Side chains at the interface of a minibinder and a thioesterase-like protein

An arginine at the end of a target helix marks one edge of this binding site, offering a partner both backbone and a positive charge. Nearby lie a helical face of mostly small or nonpolar residues and an exposed strand rich in charges. The target is a fluoroacetyl-CoA-specific thioesterase-like domain-containing protein from Synergistota, possibly a single domain of it. All structures and outcomes here are computed predictions, untested by experiment.

Target sequence: MIDLSEFLQPGMTGEVKKTVDIDDTIGTSSPYLNQYLSTSACASLAVSAAMAATEGRLPEGYLSVGRRLDLEHHVPAKIGTTVIVTATLRELRGNRLLFDVVASDALGVVFKAVNERAVVNRIGLEERGEERANQLKELRQKL

Starting binder, 67 residues: GPILTVDATVERDPATGFIVVTLDVTARDARGRISSVEYRIVLGPRPSAAVIRRAIRSGTRMARSLL

Predicted structure:
């Protein structure tokens, strides 16, 4: 098990600044919500901010993968609103990283999130993914 | 697919002494529509060149997923 405390410490931050555009909305999926920052876009921004805090600090051959995301909308954000999303590493436990995420516009909080990520070896992740894909392929061939 | 322009700035924050990478990423799609995102990645006081390059590479990949 790699010791991540050599590379990371609580309080590290990453920040993403995005002005909401049509691709950050549900688009044509909802005629009433096509003006607003979507939940899926909030999730992407939250994860991007968390990754920005730590990905450049990880040792060679390692990356973080998502485990949990708890996201809370506070206020809507329309197209044209600039949102600043800051993730802060709250704690490090084994290979698990826990991030607090706050997204704000000029008036206050737009959304908050908590993201738990796991740091894994890239090659090991590829092997597990390939093994699962092969098992599913073999199952389909027996059917 | 969309054409990406990446502008990376590497600076020391005088208040903290930390090296900060700012990535301004702009995408232009086939219809000429432009969208952009800015990352600010704090790397600490003495990141190696390899760490800085990885931050830029990783940030560019993340930006593609948002644009």
């Amino acid at each position: 098990m790699i010791d991540l405390s050599e590379f990371l410490q609580p309080g590290m931050t990453g920040e993403v600044k995005k002005t909401v555009d049509i691709d950050d909305t549900i688009g044509t999926s909802s005629p009433y919500l096509n003006q607003y920052l979507s939940t899926s876009a909030c999730a992407s921004l939250a994860v991007s901010a968390a990754m920005a805090a730590t990905e450049g600090r990880l040792p060679e051959g390692y990356l973080s993968v998502g485990r949990r995301l708890d996201l809370e909308h506070h206020v809507p954000a329309k197209i044209g609103t600039t949102v600043i999303v800051t993730a802060t590493l709250r704690e490090l436990r084994g290979n698990r990283l826990l991030f607090d995420v706050v997204a704000s516009d000029a008036l206050g909080v737009v959304f908050k999130a908590v993201n738990e990520r796991a740091v894994v070896n890239r090659i090991g992740l590829e092997e597990r993914g390939e093994e699962r894909a092969n098992q599913l392929k073999e199952l389909r061939q027996k059917l | 697919g969309p054409i990406l322009t990446v502008d990376a700035t590497v600076e020391r924050d005088p208040a903290t002494g930390f090296i900060v990478v700012t990535l301004d990423v702009t995408a232009r799609d086939a219809r000429g529509r432009i969208s952009s995102v800015e990352y600010r990645i704090v790397l600490g006081p003495r990141p190696s060149a390899a760490v800085i390059r990885r931050a830029i590479r990783s940030g560019t990949r993340m930006a593609r997923s948002l644009l």

The binder's third strand pairs with the target strand, E38 and R40 making backbone hydrogen bonds to target K17 and E15. Its helix lays M62 and L66 against the helical face. Each design is made from, and compared with, the reference: the best sequence so far, initially the starting binder. Mutations carry forward only when they yield a new reference.

Binder S35, on the third strand, grazes target D21. Is it true that S35L would impair recognition of the target? True, recognition is predicted to suffer. The variant cannot be placed on the target with confidence, so no contacts explain the loss, though a greasy leucine may be a poor neighbour for aspartate.

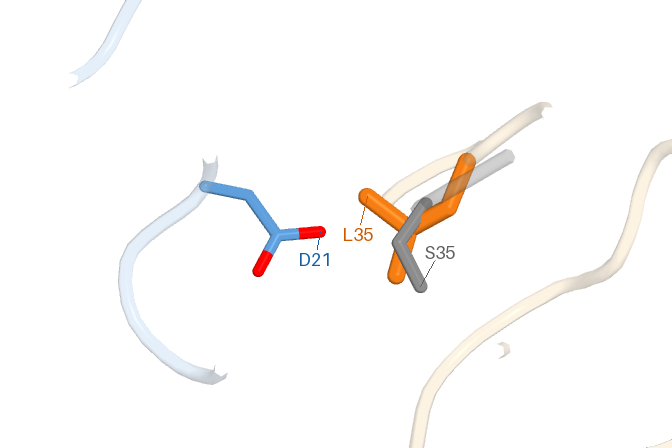
S35L beside target D21, with the old side chain gray, the new one orange and target residues blue. Here and below, any dashes link polar atoms that lie close in one sampled model; the text counts only contacts that most of the models share.

Farther along that strand, binder L43 makes a backbone hydrogen bond with target R57. Would L43V disrupt binding? No, predicted binding looks undisturbed. Valine loses the bond and only brushes R57, which suggests that the bond contributes little here. L43 stays.

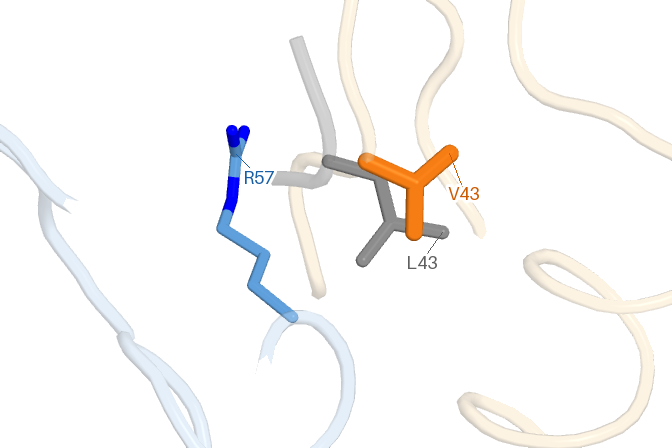
L43V with target R57.

V51, in the binder helix, lies just within reach of target G56. In your opinion, does V51I push affinity up or down? Neither direction, the prediction suggests. Isoleucine meets G56 just as faintly, so its extra carbon probably finds little to cover.

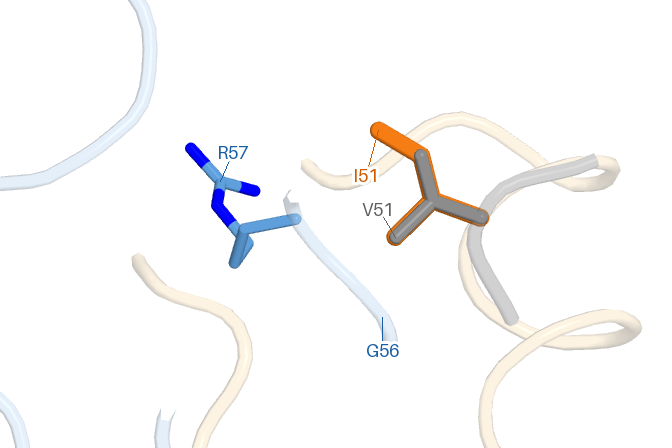
V51I near target G56 and R57.

Binder S35 still has only its slight contact with target D21. With S35H, is binding tightened or loosened? Seemingly neither, as modelled. Histidine rests against D21 and hydrogen-bonds to it, and binder L66 reaches target S48. However, binder D29 comes close to target D23, and repulsion between these acids may offset the gains.

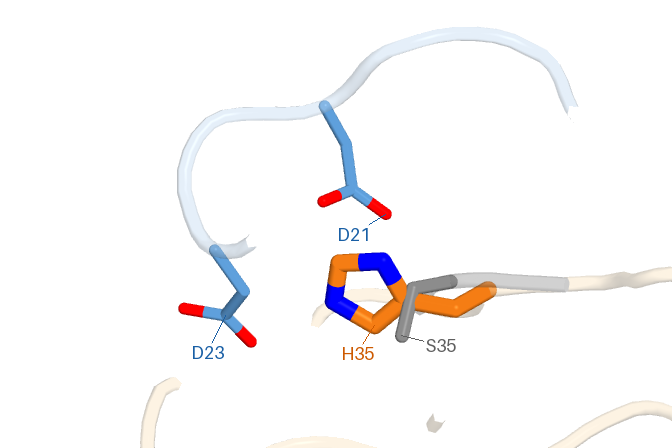
S35H with target D21 and D23.

Binder A27, on the second strand, has no lasting contact with the target. Does the A27K variant retain, exceed or fall short of the binding of the reference? It exceeds it in the prediction and becomes the reference. Lysine has no steady partner either, but binder Y39 gains hydrogen bonds to the backbone of target S48 and A52, and binder R40 forms a salt bridge with target E15, while binder M62 leaves A52. The benefit may be indirect, through slightly different seating or longer-range attraction to target acids.

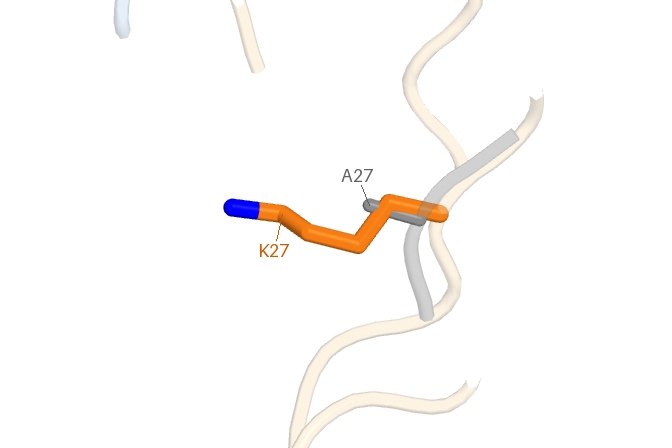
A27K, with no target residue close enough to draw.

In this reference, I41 on the binder's third strand leans on target E55. Is it true that I41M would impair recognition? Not true; recognition is predicted to improve, and M41 is carried forward. Methionine settles against target A52, where its flexible, unbranched chain may fit more comfortably. The gain comes although the R40 salt bridge disappears, binder V42 loses a backbone hydrogen bond to target R57, and binder E38 trades packing against target K17 for proximity to the like-charged E15.

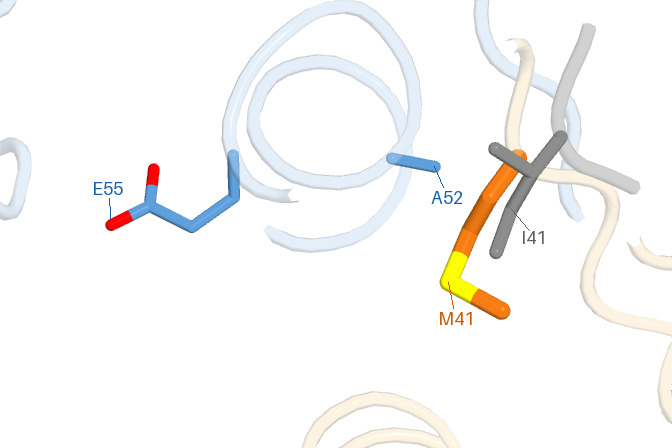
I41M with target A52 and E55.

L67, at the binder's tail, lies against target K18. Would L67W disrupt binding? Yes, modelled binding is weakened. Tryptophan hardly reaches K18, and binder Y39 loses its hydrogen bonds to the target backbone. Salt bridges from binder R40 to target E15 and from binder R57 to target E60 appear, but do not rescue it. The bulky ring probably fits poorly where leucine sits.

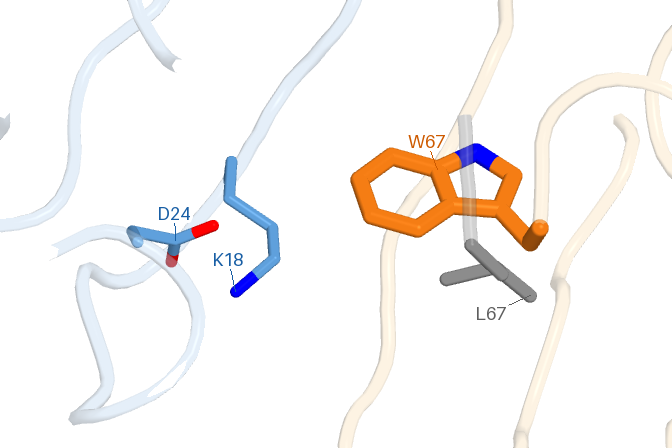
L67W with target K18 and D24, the old binder laid onto the new pose.

R54, in the binder helix, forms a salt bridge with target E60. Would you expect R54N to push affinity up or down? Down, by the prediction. The short, neutral asparagine rests on target G56 instead, and losing the charge pair is the likely cost.

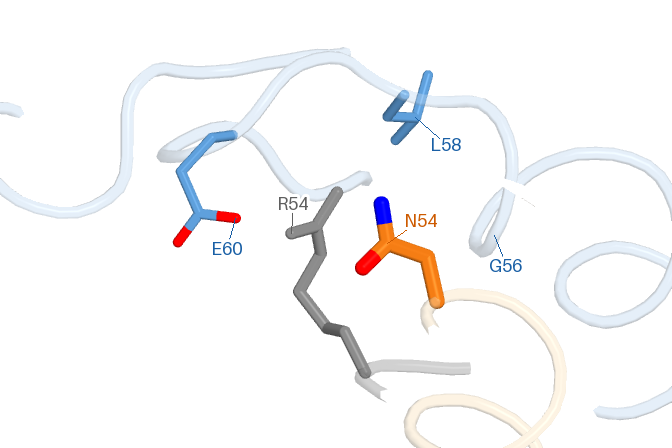
R54N with target G56, L58 and E60.

Binder Y39, in the middle of the third strand, presses against target V16, S48 and A52 and hydrogen-bonds to the backbone of S48 and A52. With Y39I, is binding tightened or loosened? Tightened, by the look of the model, and I39 joins the reference. Isoleucine keeps only the V16 contact, while binder M62 regains target A52. A compact, beta-branched residue suits a strand and may let the surfaces close more neatly, even with fewer contacts of its own.

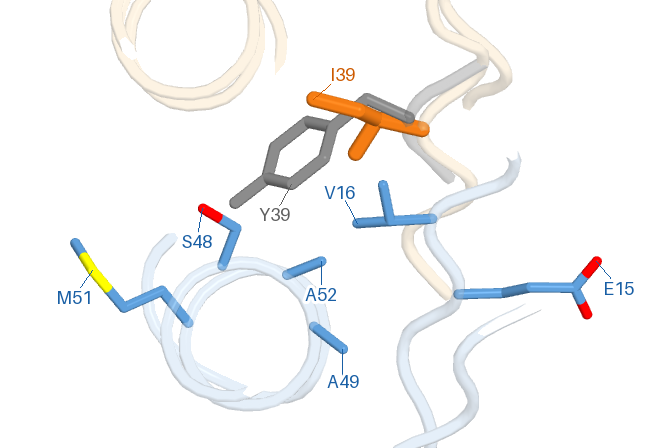
Y39I among target E15, V16, S48, A49, M51 and A52.

Binder V42, on the same strand, skims target T13 and A53. Does V42D retain, exceed or fall short of the reference's binding? It is predicted to retain it. Aspartate makes a salt bridge and a backbone hydrogen bond with target R57, while binder L43 gives up its own bond to that residue. The exchange may roughly balance, and V42 stays in the reference.

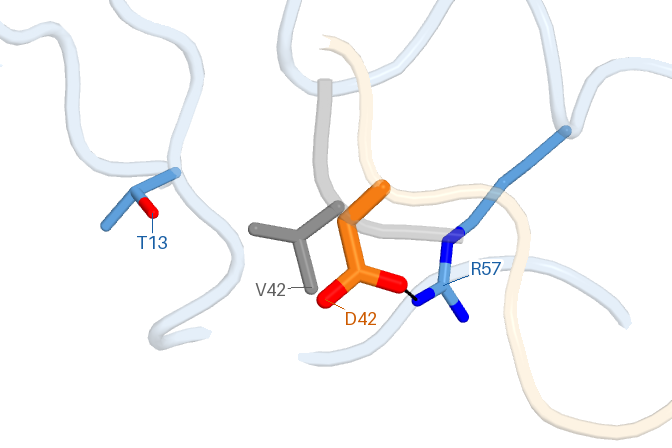
V42D with target T13 and R57.

S36, also on the binder's third strand, lightly touches target K18 and T19. Is it true that S36T would impair recognition? Not true; predicted recognition stays steady. Threonine keeps the hydroxyl and the same faint contacts, and a new hydrogen bond from binder S35 to target D21 brings no evident benefit.

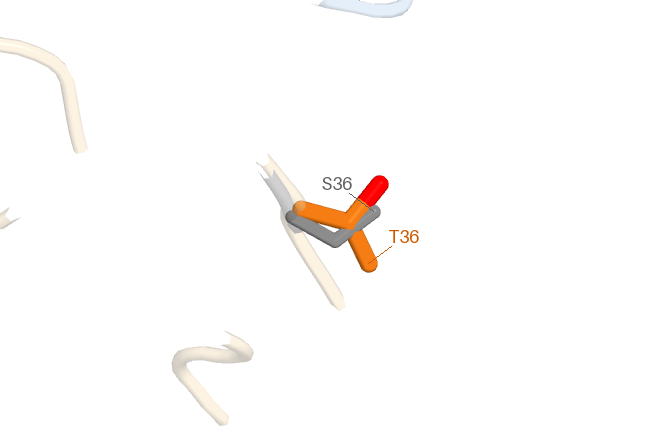
S36T, with no target residue near enough to show.

Binder E38 and R40 pair with the backbone of target K17 and E15, with E38 also near the charge of E15, and L43 has its backbone bond to target R57. Would E38R, R40M and L43A together disrupt binding? Yes, the predicted loss is large. All these backbone bonds survive and M40 lies against E15, but R38 now puts a positive charge beside target K17. Repulsion there is plausible, as is a cost from removing the R40 charge or the leucine's bulk; the effects cannot be separated.

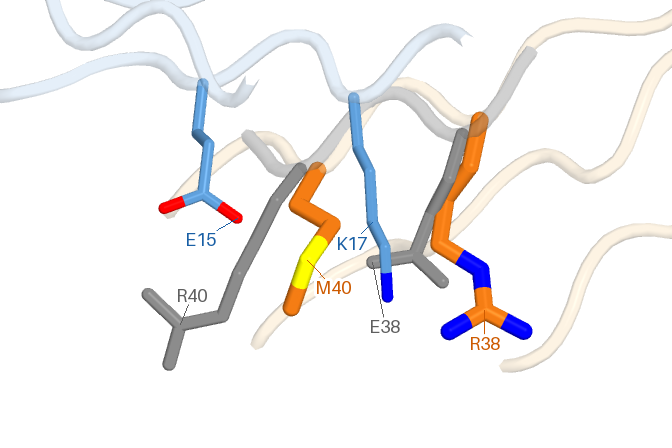
E38R and R40M opposite target E15 and K17.

On the second strand, binder K27 now just reaches target D23. What is your view: does K27A push affinity up or down? Down, as computed. Alanine has no steady target contact, and the design suffers even though binder E38 is no longer close to target E15. This agrees with A27K and suggests that a positive charge near the acidic D23 helps without a fixed salt bridge.

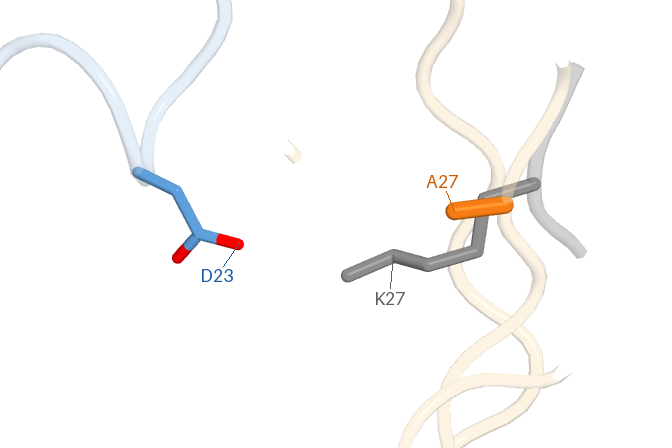
K27A near target D23.

M62, in the binder helix, covers target S48, M51 and A52. With M62I, is binding tightened or loosened? Seemingly neither, in the prediction. Isoleucine covers the same residues, and binder L66 adds contact with target V16. The patch appears to accept either hydrophobic shape, and M62 stays.

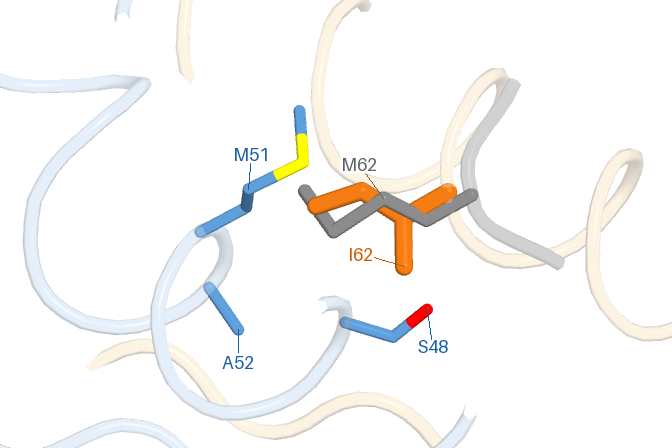
M62I against target S48, M51 and A52.

Along the third strand, binder R33 rests on target I22 and forms a salt bridge with D23, while R40 and L43 make backbone bonds to target E15 and R57. Does a design with R33W, R40E and L43V retain, exceed or fall short of the reference's binding? It is predicted to fall short. W33 has no lasting target contact, E40 keeps its backbone bond but sets an acid beside E15, and V43 only brushes R57. Since L43V alone is neutral in the starting binder, the charge changes are the likelier causes, though neither is isolated.

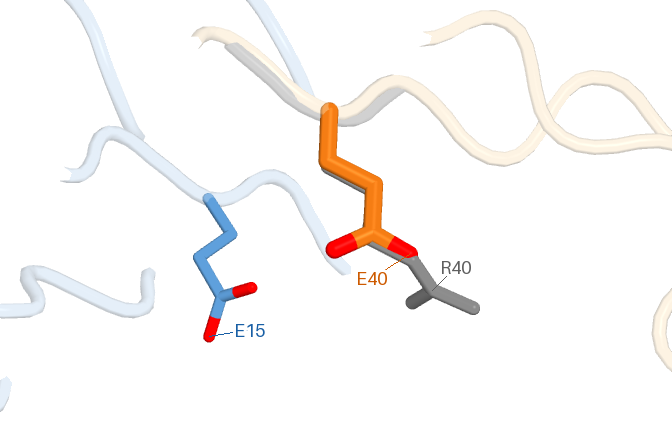
R40E opposite target E15.

In the binder helix, R54 bonds to target E60 and the backbone of L58, M62 covers target S48, M51 and A52, and L66 lies on target S44, L45 and S48. Is it true that R54T, M62H and L66E would jointly impair recognition? True, modelled recognition is impaired, and the binder shifts position. T54 sits on G56 without the salt bridge, H62 hydrogen-bonds to S48 and keeps M51 but leaves A52, and E66 merely skims S44 and S48. Binder K27 now pairs with target D21 but also nears the positive K18. Lost hydrophobic cover probably adds to the cost of removing R54, although the shares are unknown.

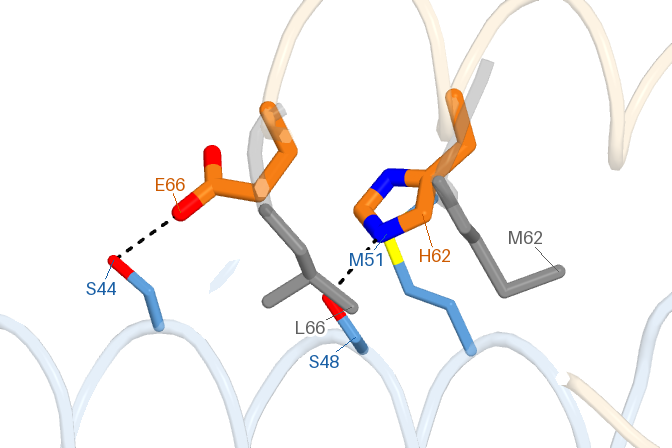
L66E and M62H with target S44, S48 and M51, the old binder laid onto the new pose.

V51 in the binder helix still only grazes target G56. Would V51A disrupt binding? No, computed binding looks undisturbed. Alanine keeps the slight contact, and binder L43 settles against G56. As with V51I, size seems to matter little, and the reference is unchanged.

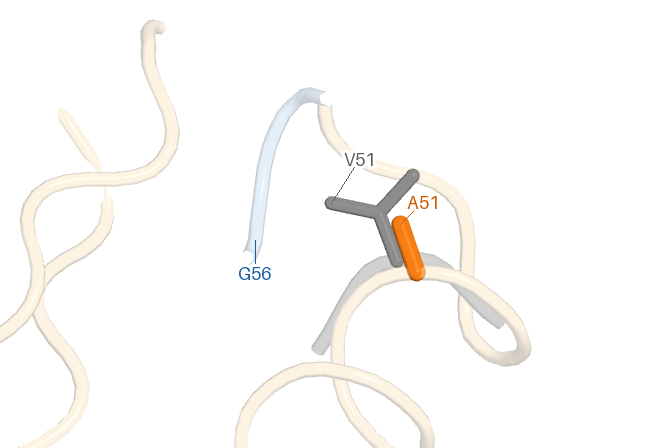
V51A near target G56.

Binder V37, on the third strand, nestles against target K18. Do you think V37F pushes affinity up or down? Down, and by a large predicted margin. Phenylalanine still contacts K18, while binder S35 gains a hydrogen bond to target D21 and binder S58 meets target E55. These contacts do not explain the loss; perhaps the ring is too bulky to sit easily beside the paired strands.

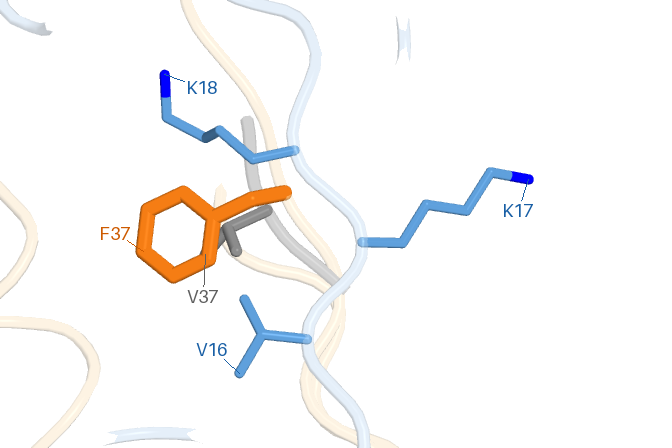
V37F with target V16, K17 and K18.

Binder F18, on the second strand, has no steady target contact, while V42 skims target T13 and A53 and V51 grazes target G56. With F18N, V42D and V51A, is binding tightened or loosened? Tightened, by the look of the prediction, and all three are kept. N18 comes just within reach of target R57, D42 makes a salt bridge and a backbone hydrogen bond with it, and binder L43 exchanges its R57 bond for contact with G56. V42D and V51A are each neutral alone, so the gain may come from F18N or from the combination, perhaps through more polar surroundings for the arginine.

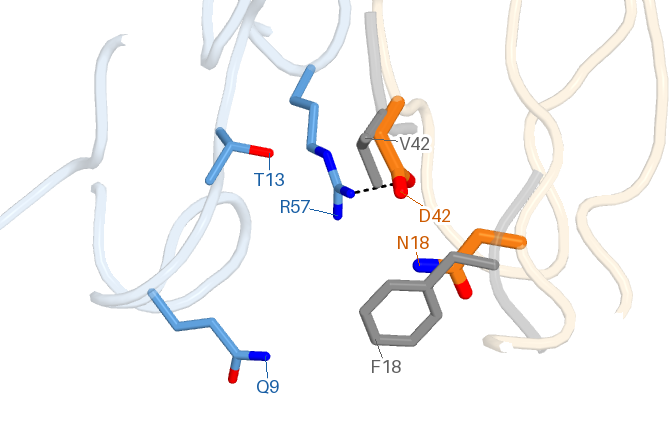
V42D and F18N with target Q9, T13 and R57.

This design is the best of the series and is predicted to bind far better than the start. It carries F18N, A27K, Y39I, I41M, V42D and V51A.

Final sequence: GPILTVDATVERDPATGNIVVTLDVTKRDARGRISSVEIRMDLGPRPSAAAIRRAIRSGTRMARSLL

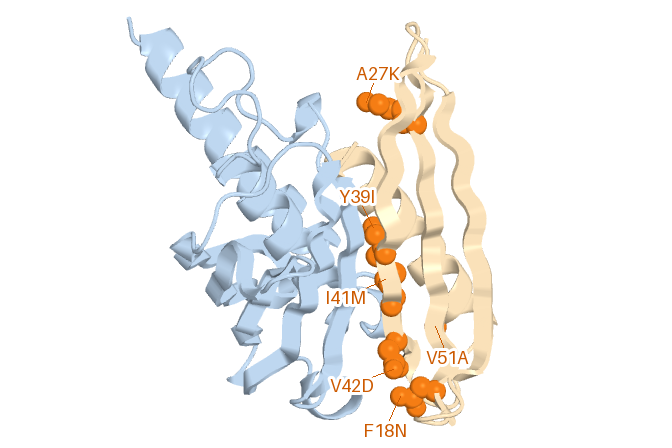
The whole final complex, target pale blue and binder pale orange, with side chains that differ from the start as orange spheres.

Against this target, the predictions favor a binder strand that pairs with target K17 and E15 through the backbone at positions 38 and 40. Around them they favor aliphatic or flexible side chains: V37 against target K18, I39 against V16 and M41 against A52. The binder helix and tail supply further hydrophobic cover, with methionine or isoleucine at 62 over target S48, M51 and A52, and leucines at 66 and 67.

At the rim, the predictions favor complementary charge: binder R54 for target E60, K27 near target D23, and probably R33 beside target I22. Binder D42 suits target R57, but appears in an improved design only alongside N18 and A51. Positions 36, 43 and 51 tolerate the conservative mutations tried. The changes to avoid are aromatic bulk at 37, 39 or 67, leucine at 35, and loss of the positive charge at 27 or 54. Less certainly, because the evidence comes from combined mutations, the predictions also disfavor arginine at 38, glutamate at 40, and polar replacements at 62 and 66.